The target is the MTTase N-terminal domain of Thermotoga maritima RimO, the ribosomal protein uS12 methylthiotransferase.

Target sequence: MRVGIKVLGCPKNEADCEVLAGVLREGGHEIVFDVKDADVVVLDTCAFIEDAKRESIDEIFSFVDAKDQYGYKLVVKGCLVQRYYEELKKEIPEVDQWIGVADPEEIANAIENGTD

Starting antibody Fv, with heavy and light chains each numbered sequentially: VH: EVQLVESGAEVKKPGSSVKVSCKASGDNINRFAISWVRQAPGQGLEWMGGITPSFEYTNYAQKFQGRVTITADESTSTAYMELSSLRSEDTAVYYCARIRTVRRNYYPSTLYMDVWGQGTTVTVSS VL: QSALTQPASVSGSLGQSVTISCTGSSSNIGGQNSVSWYQQHPGKAPNLMIYDTTRASGVSNRFSGSKSGNTASLTISGLQAEDEADYYCSSLSRFIKAVFGGGTKLTVL

A model of the two together, with the target as the first chain:
């Protein structure tokens, strides 16, 4: 799969997503930087502060709006999902996978298996 | 089934604030989004802003940015719109409306305002 | 001034058809935003008639909606006296941002 990763929020999320990218490459996937090249977009979210929560939700809706144009599956992960999973799943059905807070290997496995 | 009931009419002086309530019955306000729309006498509908209460996610029309605050209280199933620094041009009927979301194949969901409150008349005069 | 342009008024005789236009841009009507039509009688709250091209529950099949490019249209066939009202189009984004057209007064002659 060609996987695009978008990181929001804090340096921990950036570090975790670098490890995730490595795990995905070891699994035979390609990391891409343009949504037009992606089969899957992974959006890493933050809800630590109000501004980060708002940014994360805005980005989710932006990627939802662009799905039909570019044809990618949208995966949303991170602490926003951990905190609001039931509400998000109900309100934003366009998202293909919701993944809470987990280690990069667990996240890579969930993405490959298509499981929340 | 879902009904929205707004607070009663208000008469306000210029420079003051007004806070209109919108109580949901049939389902809790936390289960859907709410839009606030106003209509000055003889004028059209004007969107003011909206809220998704479950995430406390708000957006405001640029015209009202800085003067309007939209909130919700899950425990009372009530949304609120507060407009500050009132002037005579703010004389209007203020509506709340439920935003409903319906999934579409291969497209973003469809959103529309299906349930409306009865409207709250706010008169701003000296 | 609204980002959505509607004629200020339209008229038709009983039993005829009328079409009300709503013209926007590729960022609203021509984009991914939801387009809806609302009917408003004097002194009443707006009432949802059409969302995208679907009639709201309980709305007569005399009402139909369509969209082509940056223009949405509401067509009312078999005009009746109770159709005399103001009609508004709207564009509503996933960000829950909305805009309304300026409104169209329909007069039934």

All structures and outcomes here are computed predictions rather than measurements, and real binding may differ.

Problem 1. Heavy F55 rests against target I57, Y84, E87, L88 and E91, while light R94 forms a salt bridge with target E94. Could you say whether heavy F55M + light R94A tends to improve or spoil binding?

Solution. It tends to spoil predicted binding, so the starting design stays. No reliable complex emerges, and the two replacements' effects cannot be separated.

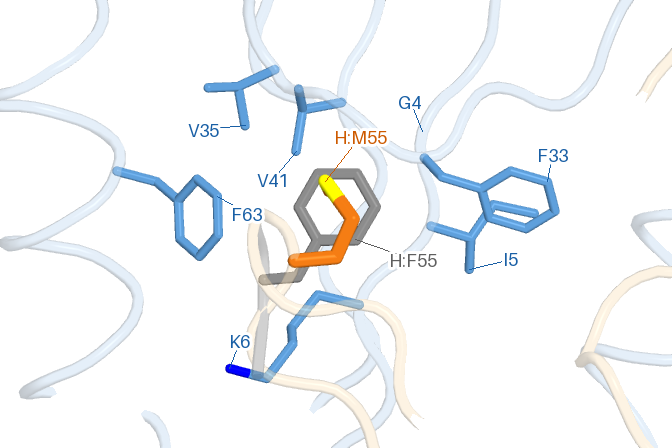
Heavy F55M overlaid in the variant's pose near target I5, F33 and F63, with the old side chain gray, the new orange and target residues blue. The close-ups each come from a single predicted structure, whose polar contacts are dashed; the text follows the consensus of the predictions, so the two can differ.

Problem 2. Heavy R103 touches target P93 and E94, and heavy P108 grazes target D68 and E94. Would heavy R103I + P108Y bind better or worse than the starting design?

Solution. Worse, by prediction. Its placement is uncertain, so contacts offer no explanation.

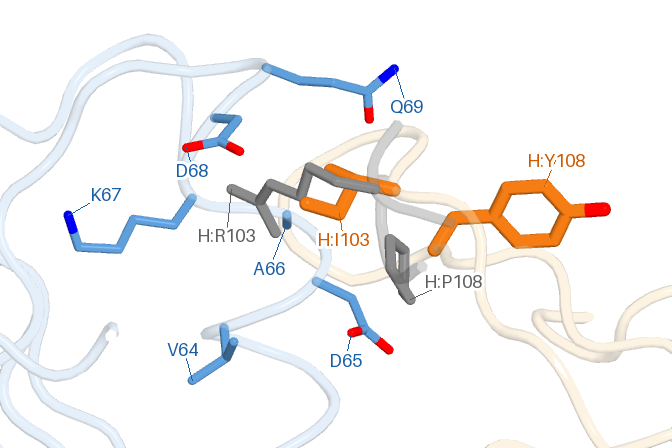
Heavy R103I + P108Y overlaid near target V64, K67 and D68.

Problem 3. Heavy P108, in CDR-H3, only skims target D68 and E94. Identify the impact of heavy P108S on binding strength.

Solution. Predicted strength increases greatly, making this the best design so far. The serine itself hardly reaches target E94, but heavy Y106 gains a hydrogen bond to target D96, and heavy Y107 now meets target G71. Removing proline's backbone constraint probably lets these neighbors settle against the target.

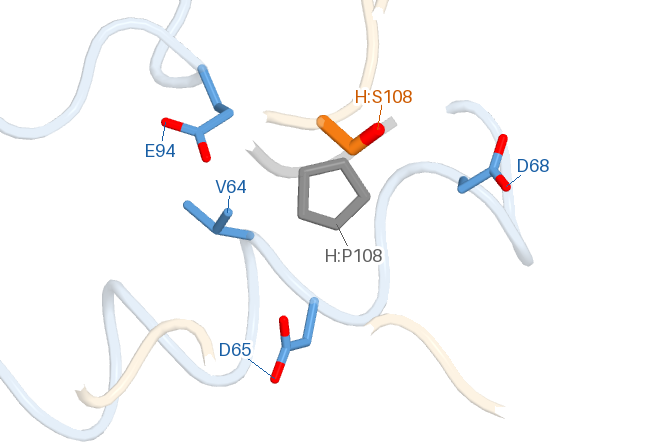
Heavy P108S with target V64, D65, D68 and E94.

Problem 4. Light R94, in CDR-L3, lies against target F61, hydrogen-bonds to the target E91 backbone and pairs with target E94. Quick question: does light R94A help binding?

Solution. No, predicted binding is far worse, with no dependable pose. Alanine likely lacks both the reach and the charge this acidic patch favors.

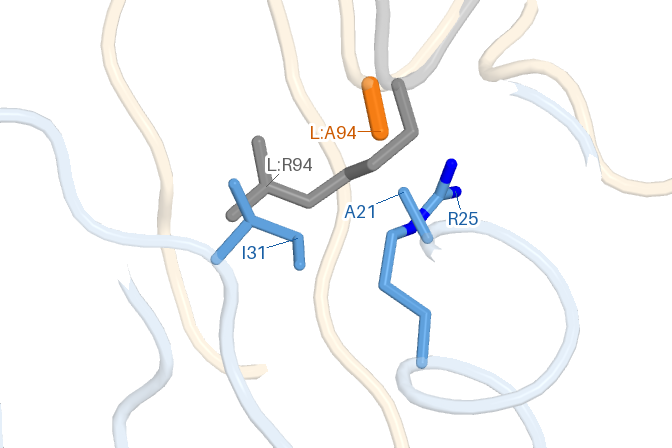
Light R94A overlaid near target A21, R25 and I31.

Problem 5. Heavy R31 makes a backbone hydrogen bond to target K90, despite their like charges. Heavy Y57 touches target R54, I57 and F61 and hydrogen-bonds to target D58. Is heavy R31E + Y57E likely to improve or spoil binding?

Solution. It is expected to spoil it badly, and no convincing complex forms. Losing the ring and putting an acid beside target D58 may outweigh any attraction to target K90.

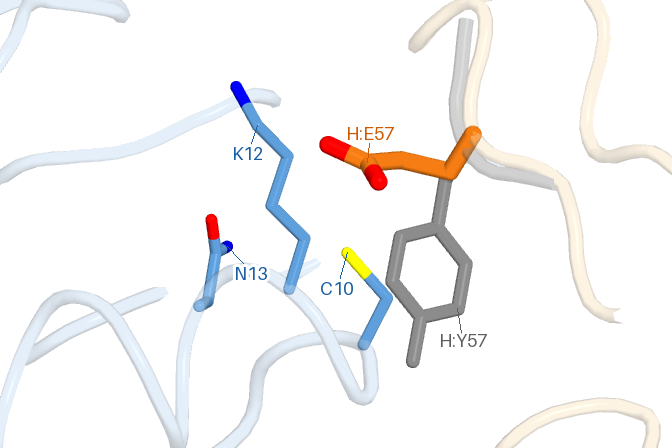
Heavy Y57E overlaid near target C10, K12 and N13.

Problem 6. In CDR-H2, heavy T52 touches target E91, and heavy Y57 hydrogen-bonds to target D58. Would heavy T52F + Y57F bind better or worse than the best design so far?

Solution. Far worse in the prediction, with an uncertain pose. The added bulk, the missing tyrosine hydroxyl or both could be responsible.

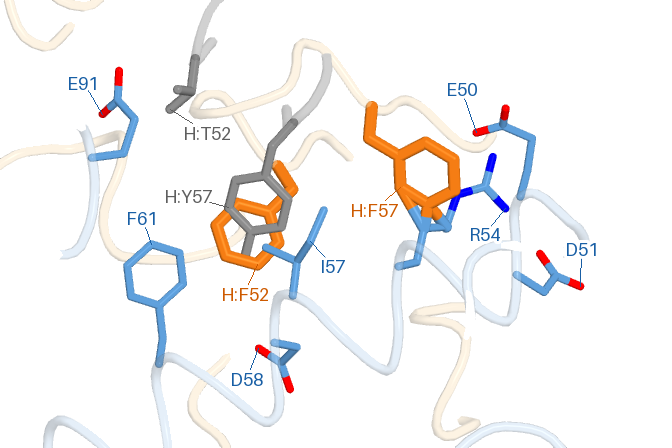
Heavy T52F + Y57F with target D58, F61 and E91.

Problem 7. Heavy S108 brushes target E94, the salt-bridge partner of light R94. Identify the impact of heavy S108R + light R94H.

Solution. Computed binding strength falls sharply, and the binder has no clear placement. Histidine, shorter and mostly neutral, probably cannot keep the salt bridge, and the new arginine apparently fails to compensate.

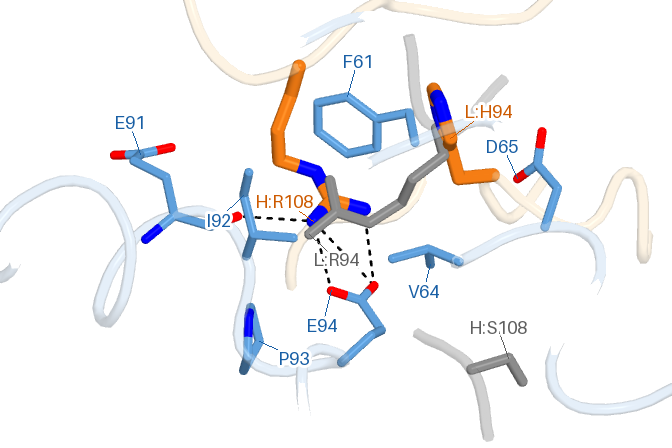
Heavy S108R + light R94H with target F61, E91 and E94.

Problem 8. Heavy R31 leans on target K90, and heavy Y57 covers target R54, I57 and F61. Does heavy R31Y + Y57D strengthen binding?

Solution. No, modelled binding is much weaker. No pose is trustworthy, but aspartate would plausibly lose the ring's packing and repel target D58.

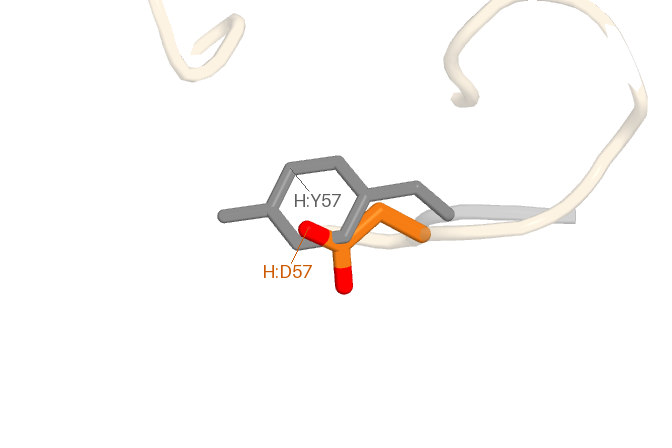
Heavy Y57D overlaid, with no target residue near enough to draw.

Problem 9. Heavy R103 sits against target P93 and hydrogen-bonds to its backbone. Please say whether heavy R103M tends to improve or spoil binding.

Solution. It spoils predicted binding severely, leaving the pose unresolved. Methionine is long but uncharged and cannot donate that bond, suggesting that arginine's polar tip matters.

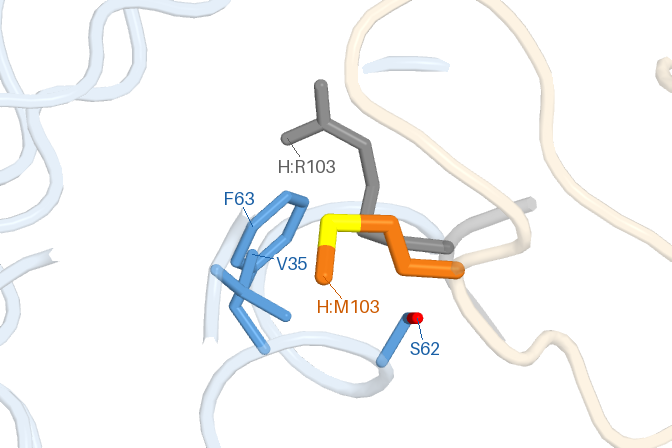
Heavy R103M overlaid near target V35, S62 and F63.

Problem 10. Heavy S54 touches target E87, and heavy Y107 lies along target K67, D68 and G71. Would heavy S54R + Y107D bind better or worse?

Solution. It is predicted to bind far worse, without a reliable pose. Arginine may crowd a small site, or aspartate may lose packing and repel target D68.

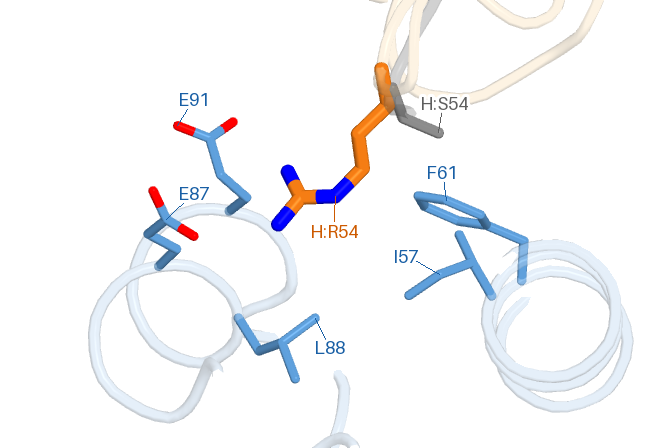
Heavy S54R overlaid near target E87, L88 and E91.

Problem 11. Light Q32 touches target D65, while light R94 engages target F61, E91 and E94. Identify the impact of light Q32Y + R94A.

Solution. Expected binding strength drops steeply. The binder docks differently, with light Y32 against target V19, G22, V23 and E26 and making a backbone hydrogen bond with target R25, and light A94 against target I31. Losing the arginine, already damaging alone, could suffice to explain this.

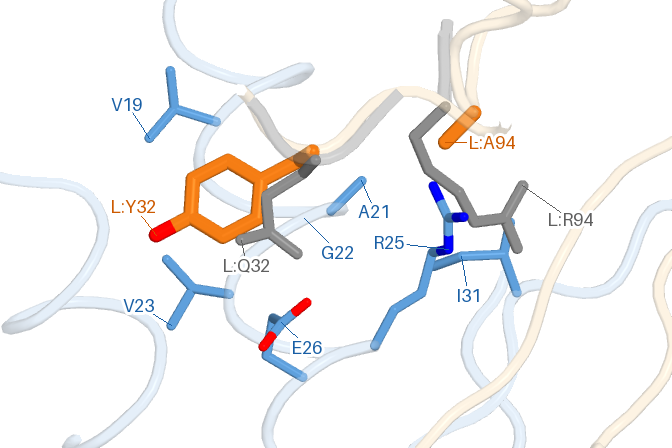
Light Q32Y + R94A overlaid near target V19, R25, E26 and I31.

Problem 12. Heavy Y57 hydrogen-bonds to target D58, and heavy Y107 contacts target K67, D68 and G71. Does heavy Y57L + Y107F make binding better?

Solution. No, computed binding is far poorer, and the placement is doubtful. Both hydroxyls and one ring disappear, so neither replacement can be singled out.

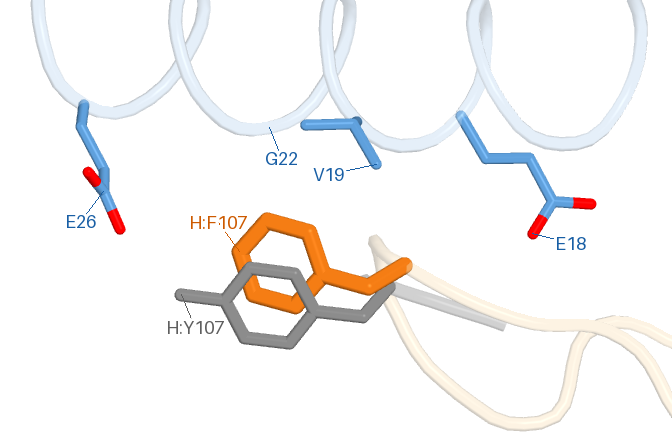
Heavy Y107F overlaid near target E18, V19 and E26.

Problem 13. Heavy T52 meets target E91, and light Q32 meets target D65. Could you say whether heavy T52I + light Q32P tends to improve or spoil binding?

Solution. It tends to improve predicted binding, and both replacements join heavy P108S in the best design so far. Both positions keep their contacts, and heavy I52 also reaches target F61. Extra hydrophobic packing may help, as may a stiffer CDR-L1, but neither replacement is tested alone.

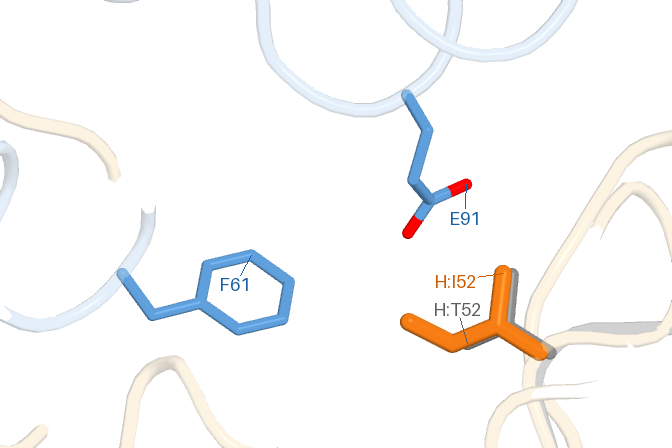
Heavy T52I with target F61 and E91.

Problem 14. Heavy N105 grazes target D68, and light R94 pairs with target E94. Would heavy N105H + light R94M bind better or worse than the best design so far?

Solution. Far worse, by prediction, with no settled pose. The lost salt bridge is the likeliest cause, though the histidine may contribute.

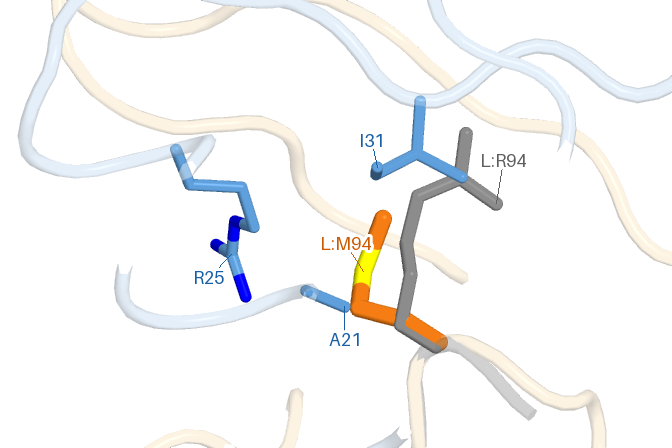
Light R94M overlaid near target A21, R25 and I31.

Problem 15. Heavy E56 scarcely contacts target E50 and K53. Identify the impact of heavy E56D.

Solution. Predicted strength is essentially unaffected, and the replacement is not kept. The aspartate sits near the similarly charged target E50, while heavy R31 regains a backbone hydrogen bond to target K90. Swapping acids at the periphery probably changes little.

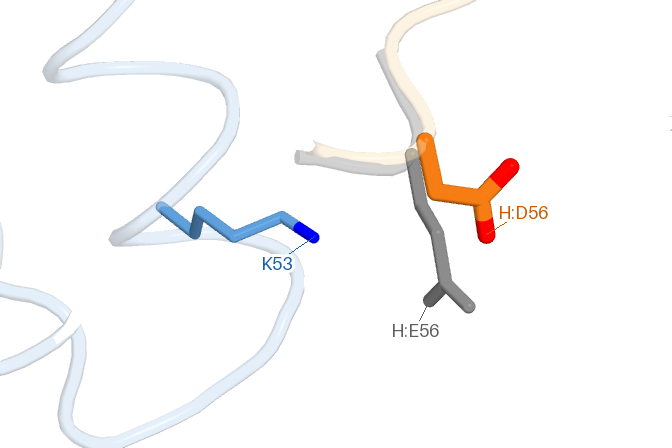
Heavy E56D with target K53.

Problem 16. Heavy R31 touches the positively charged target K90, and heavy S109 hydrogen-bonds to target E94. Quick question: does heavy R31Y + S109Y help binding?

Solution. No, modelled binding is slightly worse. Heavy Y31 touches target K90, and heavy Y109 meets target P93 and E94 without the hydrogen bond. Heavy R103 loses target P93, and heavy F55 loses target Y84. These losses may just outweigh gains such as a hydrogen bond between heavy N105 and target D68.

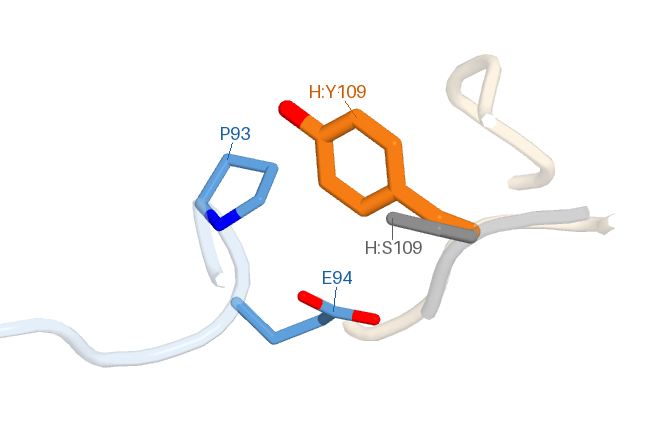
Heavy S109Y with target P93 and E94.

Problem 17. Heavy F55 nestles among target I57, Y84, E87, L88 and E91, while heavy Y106 skims target D96. Is heavy F55L + Y106P likely to improve or spoil binding?

Solution. It is expected to improve it slightly, and both replacements are kept. Leucine loses target Y84 but retains the other contacts, including a backbone hydrogen bond to target K53. Heavy P106 grazes target K67, and heavy S54 gains a hydrogen bond to target E91. Either replacement might subtly improve the loops' fit.

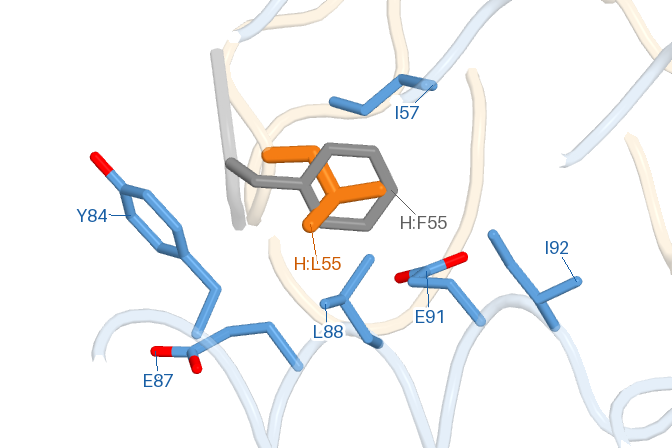
Heavy F55L with target I57, Y84, L88 and E91.

The best design overall carries heavy T52I + F55L + Y106P + P108S and light Q32P, and is predicted to bind far better than the start, with a confidently modelled interface.

Final sequence: VH: EVQLVESGAEVKKPGSSVKVSCKASGDNINRFAISWVRQAPGQGLEWMGGIIPSLEYTNYAQKFQGRVTITADESTSTAYMELSSLRSEDTAVYYCARIRTVRRNPYSSTLYMDVWGQGTTVTVSS VL: QSALTQPASVSGSLGQSVTISCTGSSSNIGGPNSVSWYQQHPGKAPNLMIYDTTRASGVSNRFSGSKSGNTASLTISGLQAEDEADYYCSSLSRFIKAVFGGGTKLTVL

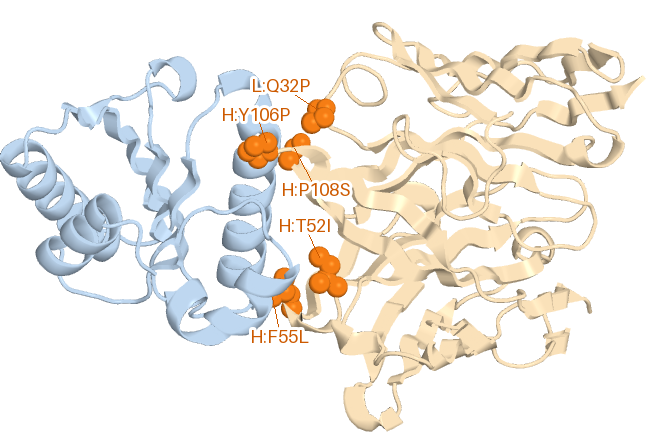
The final complex, with the target pale blue, the binder pale orange and side chains differing from the start as orange spheres.

The predictions favor a binder that covers the hydrophobic surface at target I57, F61 and L88 and offers polar partners around it. The clearest preferences, each supported by a single replacement, are arginine at light 94 for target E91 and E94, arginine at heavy 103 for the target P93 backbone, and serine over proline at heavy 108.

Paired replacements give less certain support for aliphatic side chains at heavy 52 and 55, tyrosines at heavy 57 and 107, and small hydrogen-bonding residues at heavy 54 and 109. Proline appears acceptable at heavy 106 and light 32. The predictions argue against removing either key arginine, putting acids at heavy 57 or 107 beside target D58 or D68, or giving up the hydrogen bonds to target D58 and E94 for packing alone.